Tuning a minibinder against a Rhodococcus anti-sigma factor antagonist

A leucine jutting from a helix marked this site on the Rhodococcus anti-sigma factor antagonist, part of a hydrophobic strip bordered by serines and charged residues. All structures and binding effects here were computed, not measured.

Target sequence: MTTEPSGRQFHAQVTRDGHVTILTVSGELDVSTVRNLADTARPVAESAEAGLVVDLSDVRFLASSAITELVRTHEHLPAAATMALVAVNNQVVLPIQLSGIDRVMSTFASIPAAVDYIRDRAQAARS

Starting binder: QFDFSDPEFLKQVIEFLIDLIEELEEFIKGKNKFGKNFSKKFIEAMLENLKEALKFIKEYLHHQ

Structure prediction before any mutation:
């Protein structure tokens, strides 16, 4: 009988809802996976239109190196674009709150809420 | 779920904050590879807030 090795699991998927890009990430986000996150998230952020939602709802662990990468990803956004996070798991929500990045990347409990926020900010910027 | 009266939990928060501060200080001191053009002011503000939070939590833990 074989057992699969326990290892780092990282998966990322990109979808769109109109002019809002949604990057869905799962697994553990730490020093061993942060480069994989960067390789996906930075180009996605550069290509964003109204904004980027990073969905962390399936992330099991968020280390300090992942917080730093979210900051770097934010710096790749076009100037008028907005970045928002989706997080519900306390193992993810607490690091976001402790770091204070939720002051810059508003954090929501659902993708629809995050998308609505980005649309509202995009509309306000055009007024 | 998070218990701020638990000293072991507070120690974990302190360790996370120390690690994050170190990451961000290296981010700022990185030469031309990271964040040079657009992130410095943001990271400096973040560092100020984190150092303040770390100081507060250390003092709170020491008065337990």
């Amino acid at each position: 009988m074989t057992t699969e090795p326990s290892g780092r699991q990282f998966h990322a998927q990109v979808t769109r809802d109109g002019h809002v890009t949604i990057l869905t990430v799962s697994g553990e986000l730490d020093v061993s996976t942060v480069r994989n996150l960067a390789d996906t998230a930075r180009p996605v952020a550069e290509s964003a239109e109204a904004g980027l939602v990073v969905d962390l709802s399936d992330v099991r662990f968020l280390a300090s190196s992942a917080i730093t990468e979210l900051v770097r990803t934010h710096e790749h956004l076009p100037a008028a674009a907005t970045m928002a996070l989706v997080a519900v798991n306390n193992q993810v929500v607490l690091p976001i709150q402790l770091s204070g990045i939720d002051r810059v990347m508003s954090t929501f409990a659902s993708i629809p809420a995050a998308v609505d926020y980005i649309r509202d900010r995009a509309q306000a910027a055009r007024s | 779920q998070f218990d701020f009266s638990d000293p072991e939990f507070l120690k974990q928060v302190i360790e996370f904050l120390i690690d994050l501060i170190e990451e961000l200080e290296e981010f700022i001191k990185g030469k031309n590879k990271f964040g040079k053009n657009f992130s410095k002011k943001f990271i400096e503000a973040m560092l100020e807030n984190l150092k303040e939070a770390l100081k507060f939590i250390k003092e709170y833990l020491h008065h337990q």

That leucine was L98, and the two-helix binder initially covered it with V13 and F16. Below, residues numbered 63 or higher belong to the target and lower ones to the binder. Each variant was built on and compared with the baseline, the best design up to that point.

L17V/L20M in the binder was expected to raise affinity for the target. M20 kept the leucine's contacts with S64 and I67 but left S99, while position 17 still only grazed L98. Nearby, E23 gained a hydrogen bond to T68, and V13 reached L94. A flexible methionine and a smaller valine may have let the first helix settle better, and both entered the baseline.

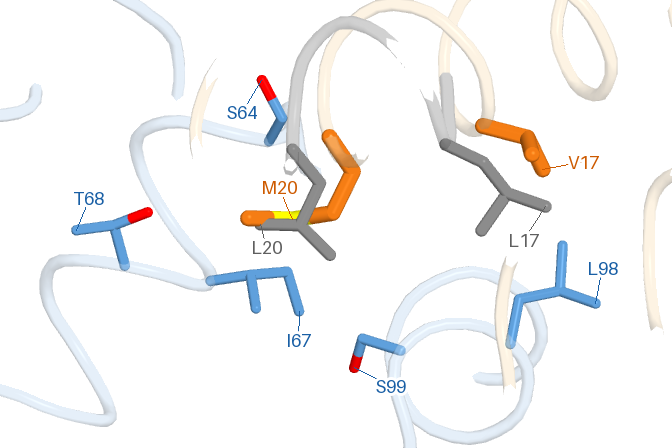
L20M and L17V, with old side chains in gray, new ones in orange, and target S64, I67, T68, L98 and S99 in blue. Throughout, dashed lines are the polar contacts of just the one model drawn; the description keeps to bonds found in a majority of the models.

Swapped into the baseline, F34Y/N37S boosted predicted binding. F34 had rested on T68 and V71, whereas Y34 merely brushed R72. S37 stayed against E75 and added hydrogen bonds to H74 and, through its backbone, to E75, while N32 gained one to R72. Polar contacts plausibly suited this charged edge well enough to repay the lost packing. Both replacements were kept.

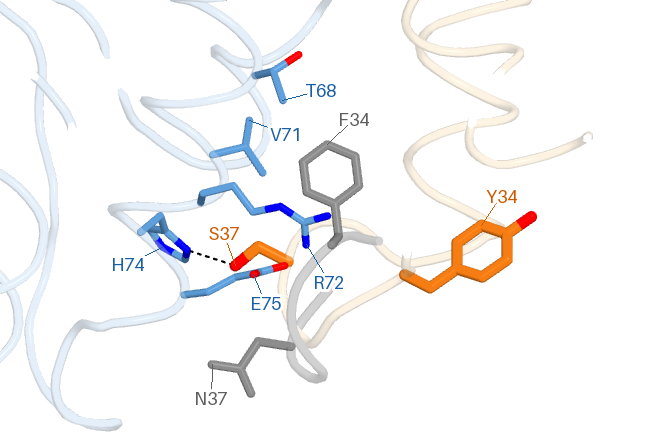
N37S and F34Y beside target T68, V71, R72, H74 and E75.

F9Y/F16P/S37M was predicted to be a far worse binder and was dropped. It could not be placed reliably on the target, so there were no new contacts to read. F16 had covered A63, S64, I67, P95 and L98, and proline would both remove that ring and disrupt the helix. That made it the main suspect, though S37 also lost its hydroxyl.

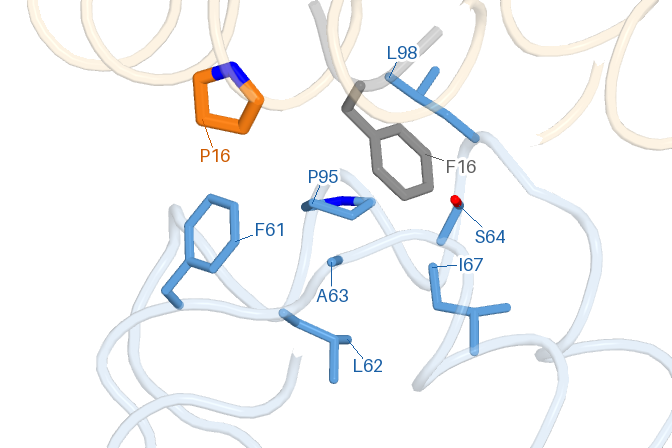
F16P with target A63, S64, I67, P95 and L98.

Modelled affinity following F27L/N49H fell sharply, and the baseline stood. L27 only skimmed R72, where the phenylalanine had packed. H49 engaged more than the asparagine had, hydrogen bonding to the backbone of Q97 and L98, but K33, K36 and S37 lost their bonds to R72, E75 and H74, respectively. A gain at one end of the site may have come at the other's expense.

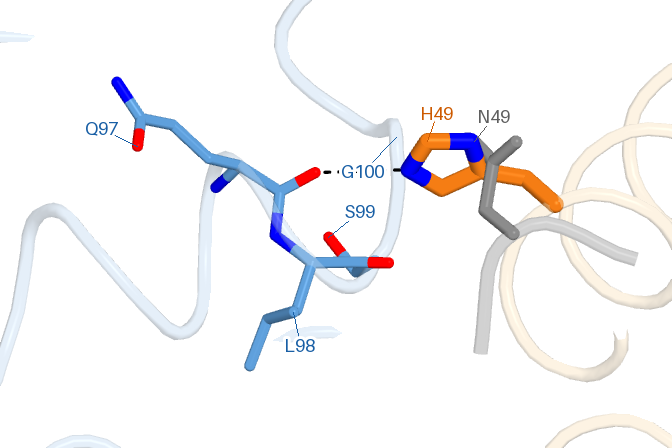
N49H beside target Q97, L98, S99 and G100.

F16P/F38T was expected to lower affinity greatly and was discarded. Again no dependable bound structure emerged. F38 had lain against T68, V71 and R72, so two interface rings went at once, but the repeated collapse with proline at 16 strengthened the case against it.

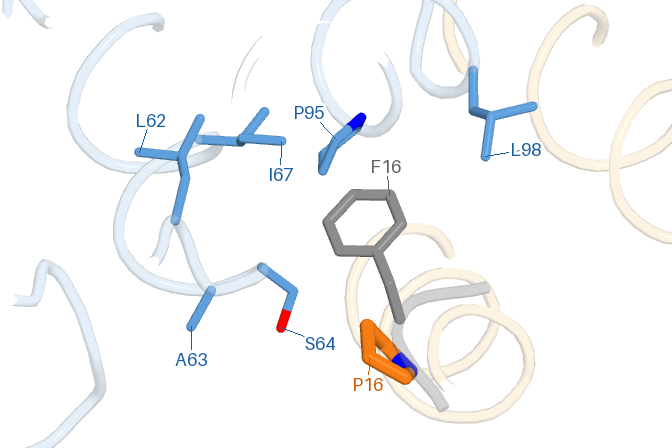
F16P facing target S64, I67, P95 and L98.

Introduced into the baseline, F42M/L50T improved computed binding and was carried forward. M42 kept V104 and traded V71, G100 and I101 for H74. Where L50 had simply leaned on L98, T50 hydrogen bonded to the backbone of L98 and S99. A small hydroxyl side chain can satisfy exposed backbone, and the reduced bulk may have helped V17 reach L98, M20 reach S99 and F27 reach V71.

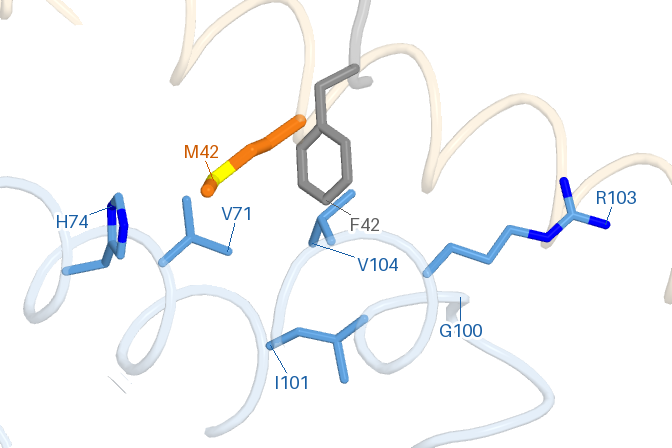
F42M among target V71, H74, G100, I101 and V104.

G30E/A45I/H62A was predicted to be a better binder and became the baseline. G30 had made no lasting contact, while E30 formed a salt bridge with R72, and neighbouring K31 paired with E75. I45 packed against R103 and V104, where alanine had hardly reached V104. Position 62 stayed off the target. Charge pairing and fuller packing could both have contributed.

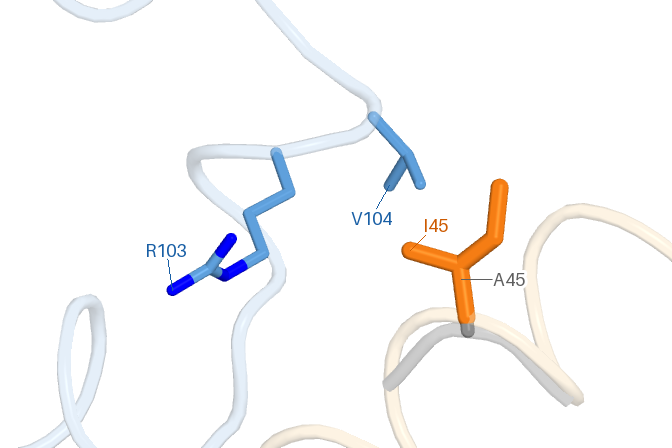
A45I next to target R103 and V104.

Predicted affinity following E30Q/M46Q decreased steeply, so neither replacement was kept. Neutral Q30 lost the bridge to R72, and the K31 bridge went too. M46 had nestled among V71, S99, I101 and V104, but Q46 retained only I101. An amide was probably a poor match for that greasy patch, although its cost could not be separated from the lost charge pairs.

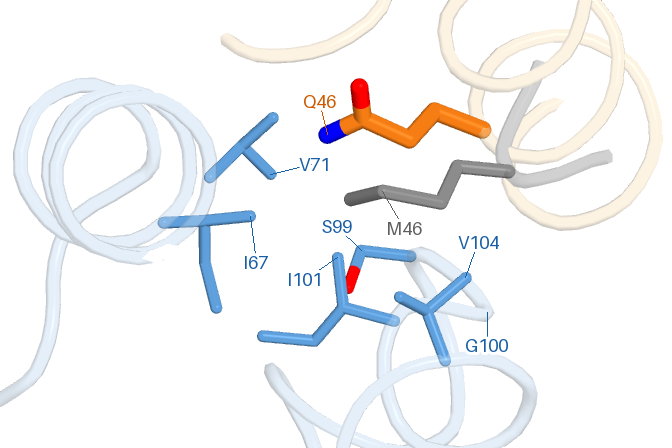
M46Q with target V71, S99, I101 and V104.

M20W/F38Y was expected to weaken binding severely and was set aside. W20 kept the methionine's partners, adding T68 and a hydrogen bond to the S99 backbone, while position 38 stayed on H74. Those contacts did not explain the drop. The bulky indole may have displaced its neighbours, since F16 lost A63, I45 lost R103 and M46 lost S99.

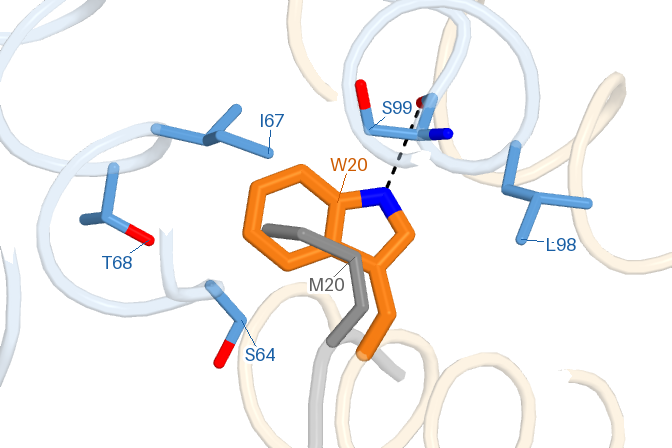
M20W beside target S64, I67, T68 and S99.

Placed in the baseline, F2W/M46L/N49L badly impaired modelled binding and was not adopted. The binder shifted on the target. W2 exchanged L98 for a hydrogen bond to Q97, and L46 kept only a faint touch on V71. By this stage N49 had been hydrogen bonding to R103 and the backbone of Q97 and L98, which a leucine side chain could not do. Hydrophobicity alone seemed no substitute for methionine's reach or asparagine's amide.

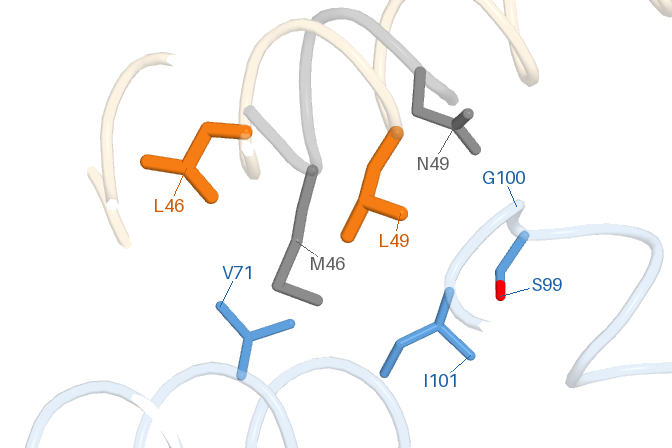
N49L and M46L near target V71, S99, G100 and I101, with the old binder laid onto the new pose.

M20L/E23D/F38V was predicted to be roughly neutral, leaving the baseline in place. L20 met the same residues as methionine. D23 hydrogen bonded to S64 instead of T68, and V38 let go of H74. Methionine itself therefore looked dispensable at 20, at least in this setting.

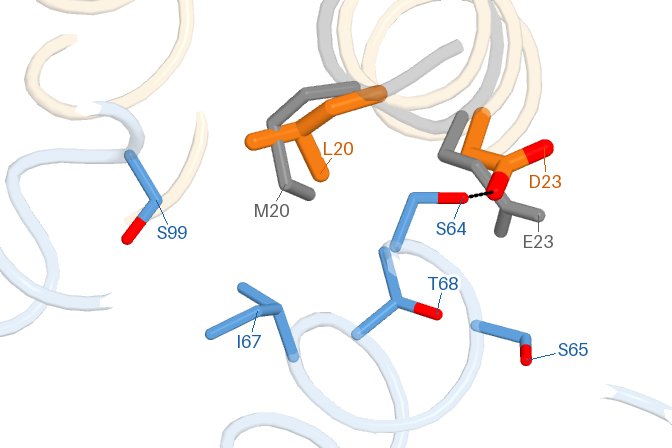
M20L and E23D with target S64, S65, I67, T68 and S99.

Computed affinity following Q1L/S39F was about maintained, and the baseline stayed. Position 1 lost a marginal touch on N90. F39 gave up the serine's hydrogen bond to E75 but lay against both H74 and E75, perhaps an even trade.

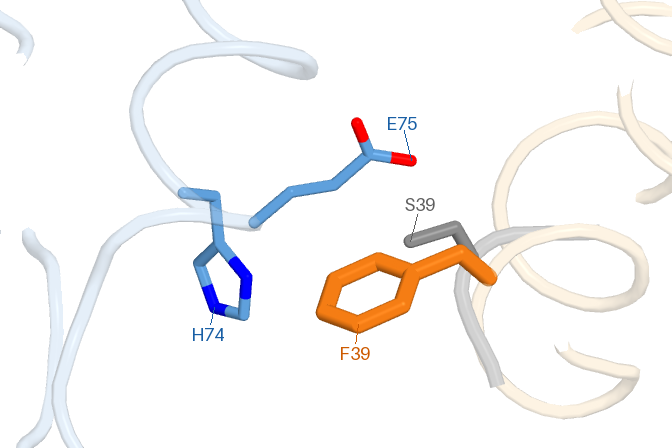
S39F beside target H74 and E75.

Q1P/F27L was expected to leave affinity largely intact and was not taken up. P1 stayed clear of the target. L27 held T68 but released V71 and R72, while I43 moved onto V71. This tolerance pointed to N49H as the likelier culprit in F27L/N49H, although the baseline had changed in between.

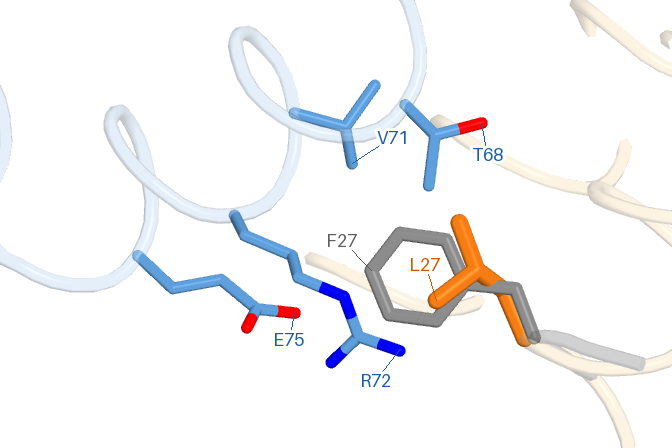
F27L with target T68, V71, R72 and E75.

Swapped into the baseline, F16Y/E23Q/F38I hardly altered predicted binding and was not retained. Y16 preserved most of the ring's packing, losing I67 and S99 but hydrogen bonding to the P95 backbone. Q23 lost the bond to T68, and I38 left H74. As with D23 and V38, neither contact appeared essential.

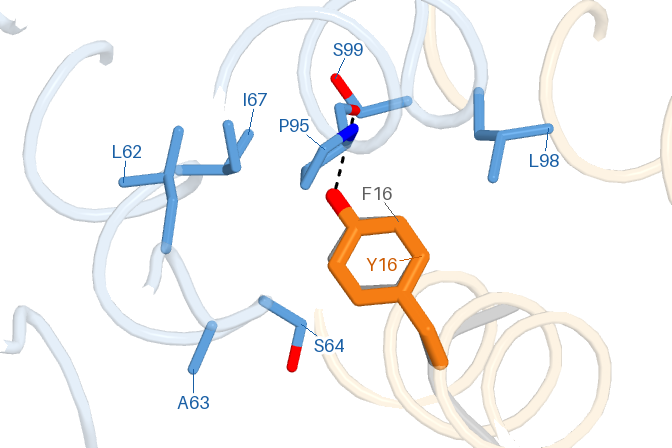
F16Y among target A63, S64, I67, P95, L98 and S99.

V13A/F16L/M20E was modelled as a much poorer binder and was rejected. Position 13 remained peripheral, but L16 reached only P95 and L98. E20 hydrogen bonded to S64 yet lost I67, putting a carboxylate where a nonpolar chain had been. Thinner packing and the cost of partly burying a charge were both plausible causes.

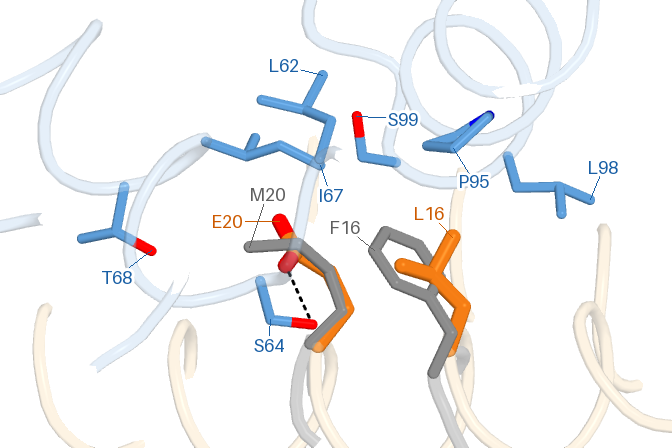
F16L and M20E near target S64, I67, P95, L98 and S99.

Expected affinity following F9L/D19N held about level, so the baseline was unchanged. L9 lost the ring's contact with L94, possibly offset by V13 settling onto L98. Position 19 only brushed S64 with either side chain.

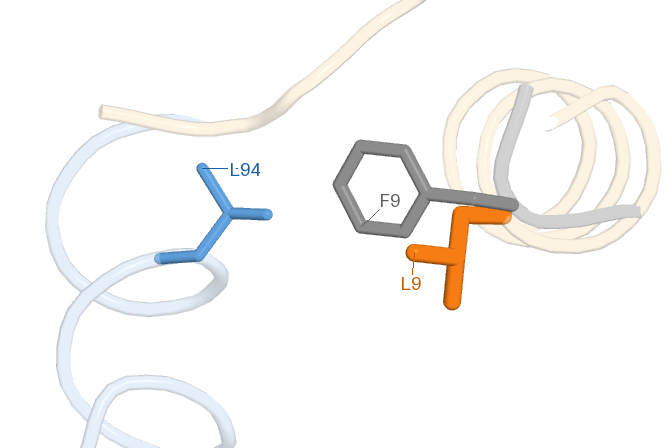
F9L beside target L94.

The best design overall carried L17V/L20M/G30E/F34Y/N37S/F42M/A45I/L50T/H62A. It was predicted to bind far better than the start, with a confidently modelled interface.

Final binder: QFDFSDPEFLKQVIEFVIDMIEELEEFIKEKNKYGKSFSKKMIEIMLENTKEALKFIKEYLAHQ

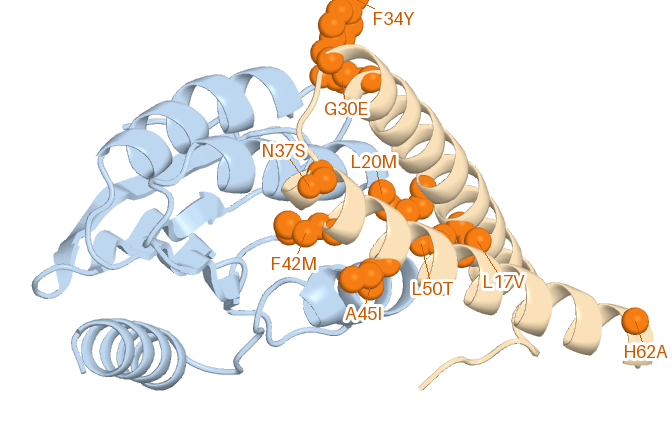
The final complex, with the target in pale blue, the binder in pale orange and side chains that differ from the start as orange spheres.

Because replacements came in groups, the preferences at single positions remained inferences. The predictions favored an aromatic ring at binder position 16 over target P95 and L98, methionine or leucine at 20 against I67, and methionine at 46 among V71, I101 and V104. Around that core they favored M42 and I45 on V104, small hydrogen bond donors at 49 and 50 for the backbone from Q97 to S99, and E30 and K31 opposite R72 and E75. Positions 1, 9, 19, 23, 27, 38 and 39 tolerated some change. The variants predicted to suffer most put proline or leucine at 16, tryptophan or glutamate at 20, glutamine or leucine at 46, or histidine or leucine at 49, even when they gained new contacts along the way.